The starting design is a 79-residue minibinder that rests its third and fourth helices against an HTH arsR-type domain-containing protein from Streptomyces.

Target sequence: MHAVQEPPDVVFLPVRTTTAPFEDAEVGAMVAMLKTLGGPIRVRLLQTLALQELSVGELTERVGVHYAAVSQSLTRLRAAGLVTARRSGNRLLYRTTNPHLPSLLATVLHLAAHAAPPEPDNLRDHH

Starting binder sequence: VEEIKRALREFGERNPDARRLARAAYDRLDRGGLSKEALIDALTEEAAKVVAEDGADDEDLSAFFNLILRNYDEILRLL

Predicted structure:
Amino acid sequence: MHAVQEPPDVVFLPVRTTTAPFEDAEVGAMVAMLKTLGGPIRVRLLQTLALQELSVGELTERVGVHYAAVSQSLTRLRAAGLVTARRSGNRLLYRTTNPHLPSLLATVLHLAAHAAPPEPDNLRDHH
Amino acid sequence: VEEIKRALREFGERNPDARRLARAAYDRLDRGGLSKEALIDALTEEAAKVVAEDGADDEDLSAFFNLILRNYDEILRLL
Repeated sequence: MHAVQEPPDVVFLPVRTTTAPFEDAEVGAMVAMLKTLGGPIRVRLLQTLALQELSVGELTERVGVHYAAVSQSLTRLRAAGLVTARRSGNRLLYRTTNPHLPSLLATVLHLAAHAAPPEPDNLRDHH
Repeated sequence: VEEIKRALREFGERNPDARRLARAAYDRLDRGGLSKEALIDALTEEAAKVVAEDGADDEDLSAFFNLILRNYDEILRLL
């Protein structure tokens, strides 16, 4: 490891929006959104689509999984409003809808990288 | 195509939560002229509507798309 620096607070983790206290319905929507994002294929699709519009076939090739897994994940992402599609000839090109999504993913990656290391031993008790 | 339609009918009978998806797939296949990718695109759009309305779970969605793709590939091998 090259530098043992404390994480810089300039990594721009949080979106700088003003947040009022959350209503119960808003918390429910936030939890549902986090659950939608909580799949490895979904994260890879969103990361890939942040770079450019792609067809389902192109996504399958880039992510390296079967059409069924991509299609299931696109279904979830589209239902949640995170992905949309436009027609281009005889196929759809998928894209992300929210310009804050790449920053969100980067922030989550940062949090994961700076969390306390998970216990690596196989001897962990799970009381 | 006819094998896919039969499989969709059987899937809808065995999986009531996904019946709407099976019906939508059947109707799209009946229109004809769809490539594999176009079919997947159309069914992804329909599935998103079902999820928004009724909340089909990930296992139902995965089983549905696997059914479509398994049977579609089978037909392509016969050609």

All structures and binding outcomes here are computed predictions, and experiments might show something different.

Along the binder's third helix, Asp41 hydrogen bonds to the target's Tyr94 and the backbone of its Leu92, while binder residues Thr44, Glu45, Ala47, Ala48 and Val51 lie along the target helix between Leu74 and Ala79. From the fourth helix, Asp58 forms salt bridges with target Arg42 and Arg76, and the binder's Leu61, Phe65 and Leu69 cover the target from Tyr67 to Arg76. Each design below makes a mutation in the parent sequence, meaning the best binder so far.

Is the design with glutamate in place of Ala48 predicted to be better, worse or tied? Worse. In the parent sequence, this third-helix alanine fits against target Arg78 and Ala79. With glutamate, no reliable binding arrangement emerges, so there are no new contacts to inspect. A long, charged side chain may be hard to fit where a methyl group sits.

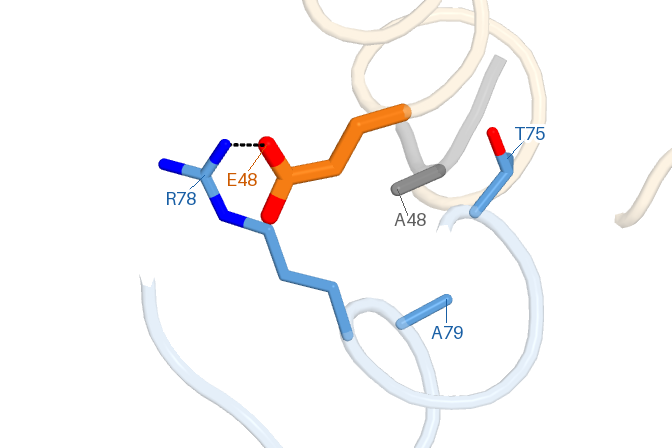
Glutamate in place of binder Ala48, with the old side chain in gray, the new one in orange, and target Thr75, Arg78 and Ala79 in blue. Only one of the repeated predictions is pictured each time, with dashes for its possible hydrogen bonds; the discussion ignores those that don't recur across predictions.

Does the design with glycine in place of Ala48 lose affinity for the target? Yes, predicted affinity is lost, and the binder's placement is again uncertain. Glycine removes the methyl group that meets target Arg78 and Ala79, and it tends to loosen helices. Either effect could matter, so smallness alone seems insufficient here.

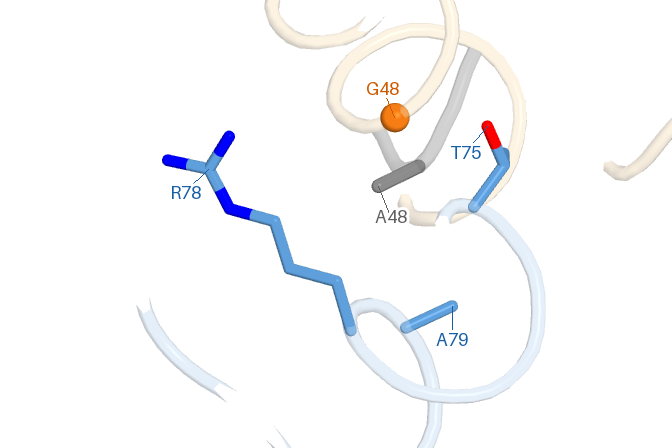
Glycine in place of binder Ala48, beside target Thr75, Arg78 and Ala79.

Does arginine in place of Ala47 gain or lose affinity compared with the parent sequence? It is predicted to lose a great deal. The alanine, on the third helix, lies against target Thr75, whereas the arginine design has no dependable bound structure. Arginine plausibly needs more room than this spot offers.

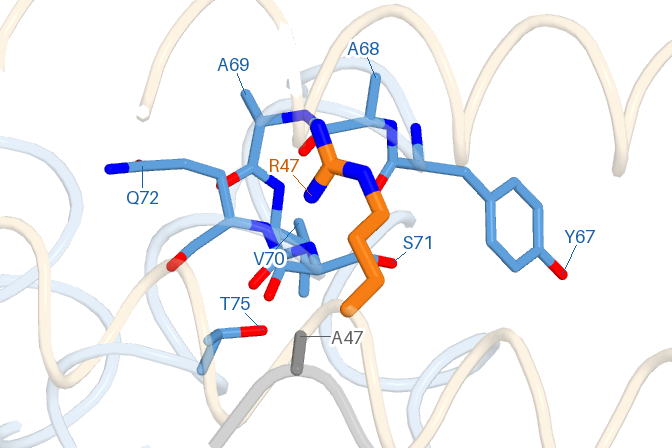
Arginine in place of binder Ala47, overlaid on the parent's pose, with target residues including Ser71, Gln72 and Thr75.

Which describes leucine in place of Ser62: better, worse or a tie? A predicted tie. This fourth-helix serine only grazes target Gln72, and leucine reaches over to target Ala68. The added nonpolar contact apparently brings little net benefit, and the parent sequence keeps serine.

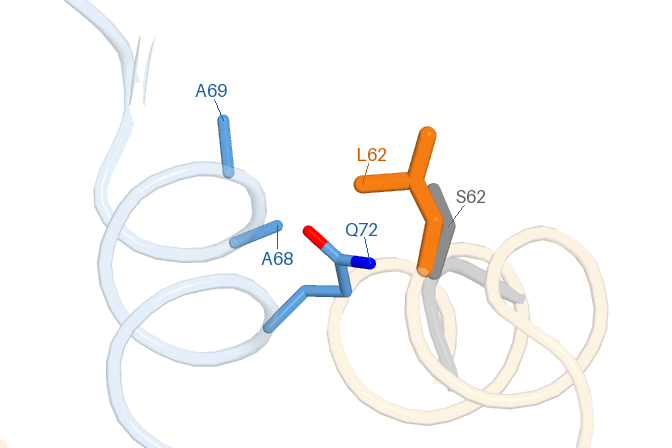
Leucine in place of binder Ser62, near target Ala68, Ala69 and Gln72.

Is affinity lost with leucine in place of Ala38? Yes, modelled affinity falls. The alanine sits early in the third helix, just brushing Asn90 in a target loop. The leucine design cannot be placed with confidence, so crowding of that loop is only a possible explanation.

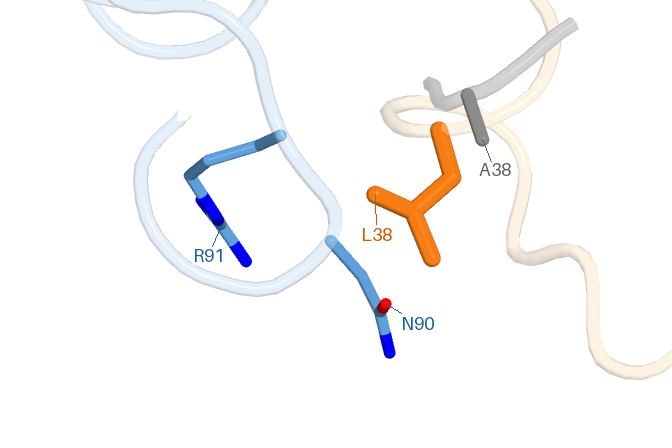
Leucine in place of binder Ala38, near target Asn90 and Arg91.

Does lysine in place of Glu45 raise or lower affinity? It lowers predicted affinity sharply. The third-helix glutamate rests against target Arg78, and the lysine design yields no trustworthy complex. Although the original contact is not a salt bridge, reversing the charge beside an arginine probably introduces repulsion.

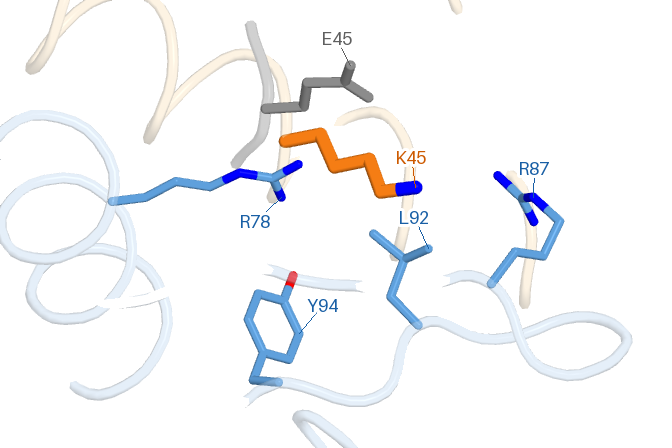
Lysine in place of binder Glu45, overlaid on the parent's pose, with target Arg78, Arg87, Leu92 and Tyr94.

Is tyrosine in place of Leu69 expected to be better, worse or a tie? Better. Like leucine, tyrosine at this fourth-helix position lies against target Tyr67 and Ala68, but it also contacts target Ser71 and hydrogen bonds to it. A ring tipped with a hydroxyl seems well suited to this partly polar patch. The gain comes even though binder Lys36 loses contact with target Tyr67, and binder Glu37 and Ile40 with target Val56. Tyr69 joins the parent sequence.

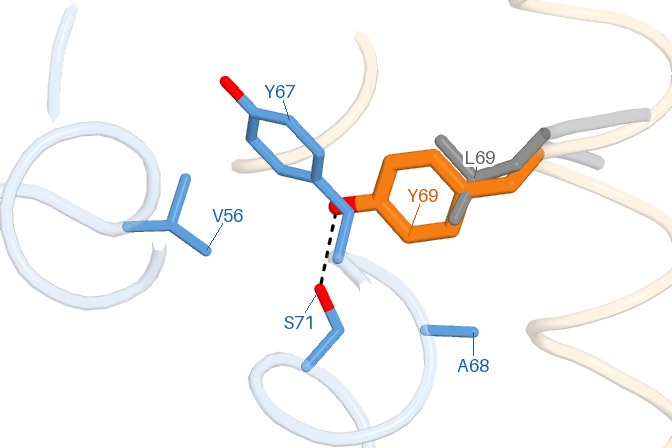
Tyrosine in place of binder Leu69, with target Val56, Tyr67, Ala68 and Ser71.

Does the design with glutamine in place of Leu61 lose affinity? Yes, the predicted loss is large. From the fourth helix, leucine nestles among target Gln72, Thr75 and Arg76, while glutamine leaves the bound arrangement unresolved. These target residues are polar, but their side-chain carbons can form a nonpolar surface, which an amide probably covers poorly.

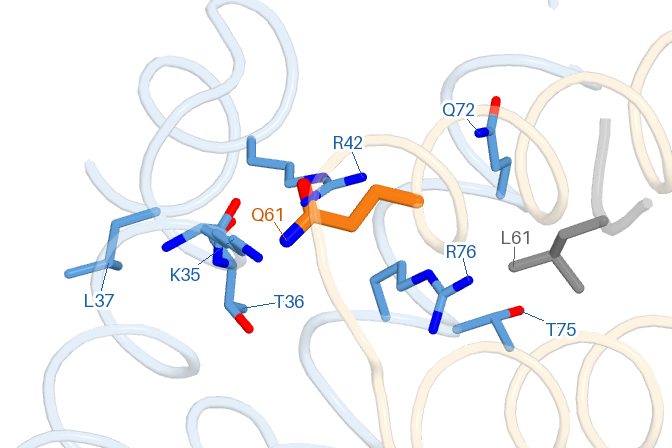
Glutamine in place of binder Leu61, overlaid on the parent's pose, with target residues including Gln72, Thr75 and Arg76.

Does isoleucine in place of Thr44 gain or lose affinity against the parent sequence? It gains predicted affinity. In the current parent, this third-helix threonine only skims target Thr75 and Tyr94. Isoleucine settles against target Ser71 and Leu74, suggesting that a larger, nonpolar side chain fills the space better. Binder Glu37 also picks up contacts with target Val56 and Arg91 and a hydrogen bond to the backbone of target Gly57, which may contribute. Ile44 is carried forward.

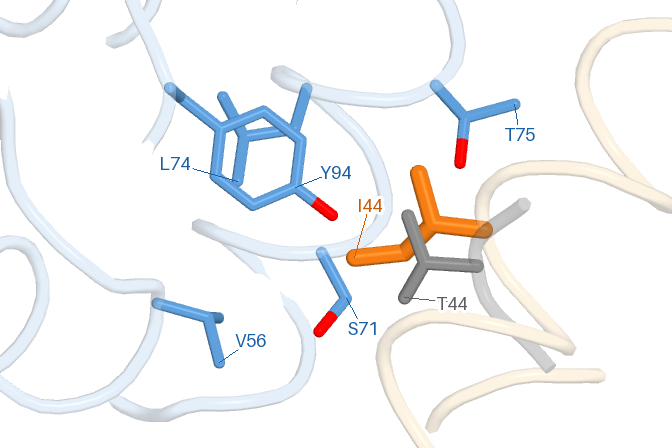
Isoleucine in place of binder Thr44, with target Val56, Ser71, Leu74, Thr75 and Tyr94.

How does serine in place of Asp57 rate: better, worse or tied? Far better, by prediction. In the loop between the third and fourth helices, aspartate makes only glancing contact with target Arg76, whereas serine hydrogen bonds to it through the binder's backbone. Since the serine hydroxyl is not the partner, the benefit may come from a change in loop shape or in how the binder sits.

Elsewhere, binder Ala38 gains a backbone-to-backbone hydrogen bond with target Asn90, and binder Glu45 and Phe65 gain contacts with target Arg78 and Thr75, respectively. Binder Glu37 gives up its recently acquired contacts. Ser57 enters the parent sequence.

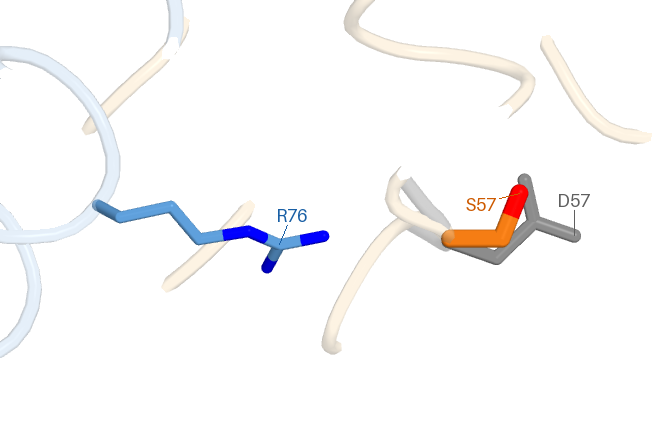
Serine in place of binder Asp57, beside target Arg76.

Does leucine in place of Ser35 cost affinity? No, predicted affinity is roughly preserved. This loop serine scarcely reaches target Asn90. Leucine makes fuller contact with it, but the backbone hydrogen bond between binder Ala38 and that asparagine disappears. The changes may offset each other, and the mutation is not kept.

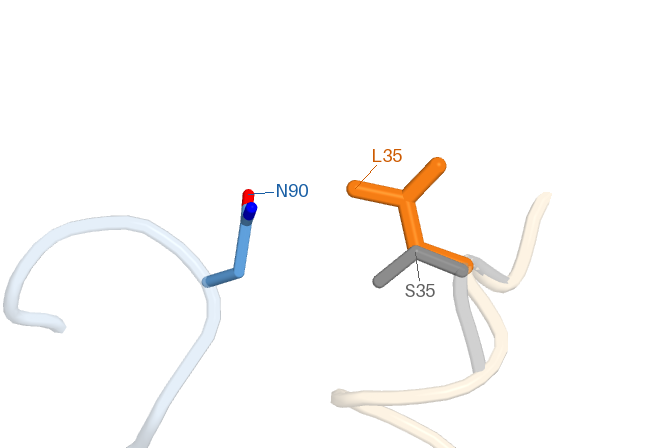
Leucine in place of binder Ser35, beside target Asn90.

Is affinity gained or lost with methionine in place of Ile40? Computed affinity is lost. The third-helix isoleucine lightly touches target Ser71, while methionine extends to target Tyr67. Binder Ala38 again loses its hydrogen bond to target Asn90. That loss, perhaps with the cost of ordering a flexible side chain, may outweigh the new contact.

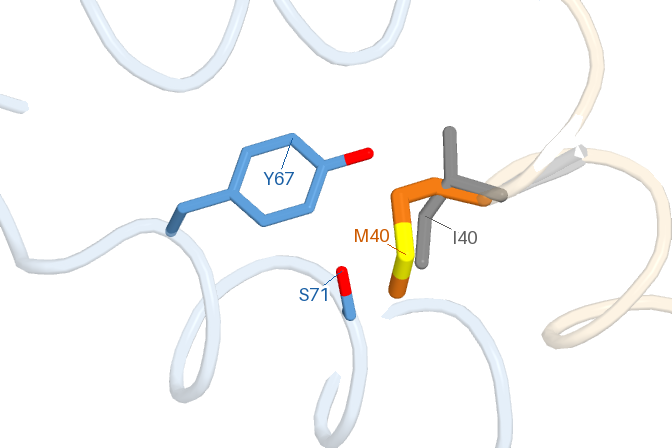
Methionine in place of binder Ile40, with target Tyr67 and Ser71.

Is lysine in place of Tyr69 predicted to be better, worse or a tie? Far worse. Tyrosine covers target Tyr67 and Ala68 and hydrogen bonds to target Ser71, but lysine keeps only a faint contact with target Tyr67. Binder Phe65 also parts from target Thr75. Taken with the earlier leucine, this suggests that the position benefits from nonpolar bulk, and more so when it carries a well-placed hydroxyl.

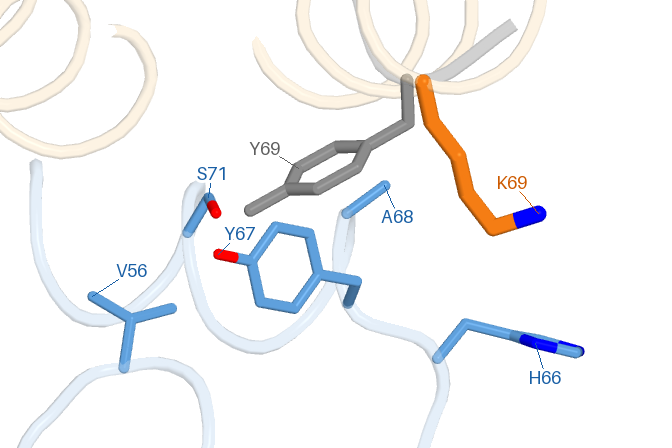
Lysine in place of binder Tyr69, with target Val56, His66, Tyr67, Ala68 and Ser71.

Does the design with asparagine in place of Leu61 lose affinity? Yes, expected affinity drops steeply. Leucine's fit against target Gln72, Thr75 and Arg76 gives way to a complex too uncertain to interpret. Both the shorter asparagine and the longer glutamine fare badly, which points to polarity, more than length, as the likely problem.

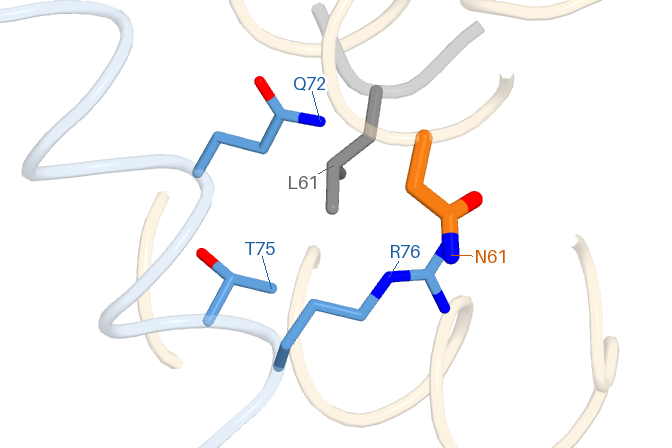
Asparagine in place of binder Leu61, overlaid on the parent's pose, with target Gln72, Thr75 and Arg76.

In the current parent sequence, does glutamate in place of Ala48 gain or lose affinity? It is predicted to lose heavily. This time the contacts can be read: glutamate keeps alanine's contacts with target Arg78 and Ala79 and adds a salt bridge to that arginine, while binder Tyr69 reaches target His66. However, binder Glu45 loses target Arg78, binder Phe65 loses target Thr75, and the backbone of binder Asp58 no longer hydrogen bonds to target Gln72. The larger side chain appears to unsettle the surrounding interface by more than a salt bridge can repay.

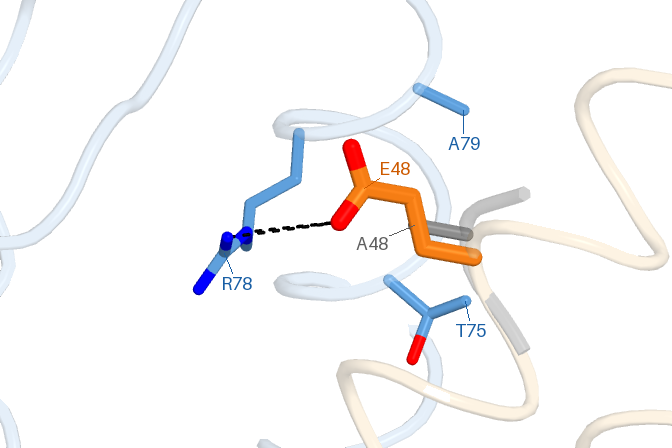
Glutamate in place of binder Ala48, with target Thr75, Arg78 and Ala79.

Does proline in place of Ala47 come out better, worse or tied? Far worse in the prediction. Both residues make only marginal contact with target Thr75, so the cause probably lies in the backbone, where proline can distort the third helix. Consistent with this, binder Ala38 loses its hydrogen bond to target Asn90, and binder Asp41 loses both its hydrogen bond and its packing with target Leu92. A new salt bridge from binder Glu37 to target Arg87 and contacts from binder Ile40 to target Leu92 and Tyr94 do not compensate, and alanine stays.

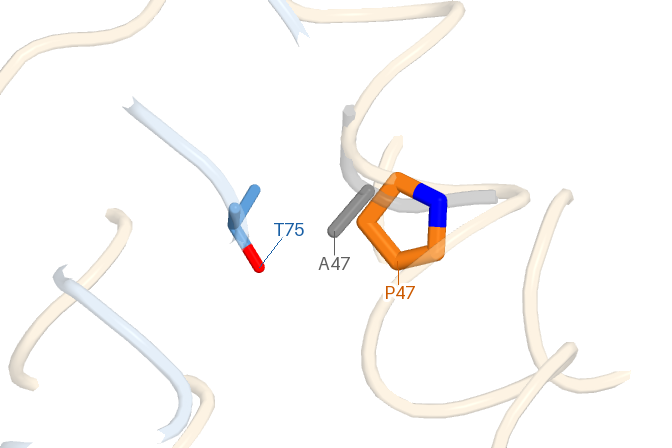
Proline in place of binder Ala47, beside target Thr75.

The best design overall carries isoleucine in place of Thr44, serine in place of Asp57 and tyrosine in place of Leu69. It is predicted to bind far better than the starting design, and its interface is modelled with confidence.

Final binder sequence: VEEIKRALREFGERNPDARRLARAAYDRLDRGGLSKEALIDALIEEAAKVVAEDGASDEDLSAFFNLIYRNYDEILRLL

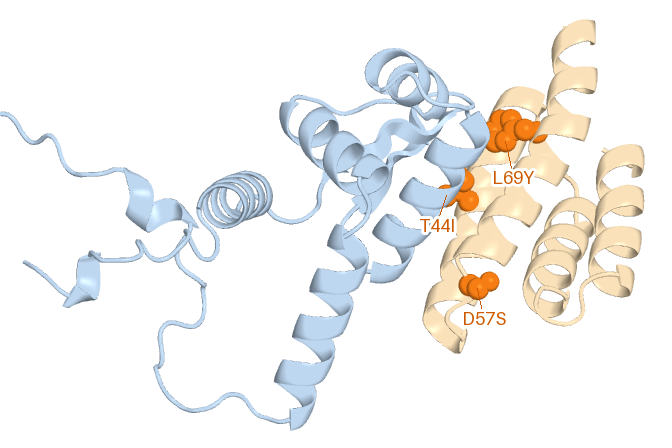
The whole final complex, with the target in pale blue, the binder in pale orange, and binder side chains Ile44, Ser57 and Tyr69 as orange spheres.

For this target, the predictions favor a binder that covers the helical surface from Tyr67 to Ala79 with largely nonpolar side chains: isoleucine at binder position 44, leucine at 61, and tyrosine at 69, where it can hydrogen bond to target Ser71. They also favor alanine at binder positions 38, 47 and 48, glutamate at 45 beside target Arg78, and serine at 57, where the loop backbone meets target Arg76. The binder's Asp41, Asp58 and Phe65 supply hydrogen bonds, salt bridges and aromatic packing, though no mutation tests their importance.

The predictions argue against polar amides at binder position 61, lysine at 45 or 69, leucine at 38, methionine at 40, arginine or proline at 47, and glutamate or glycine at 48. They give little reward for extra leucine contacts at 35 or 62, so a new contact is best judged together with what happens across the rest of the interface.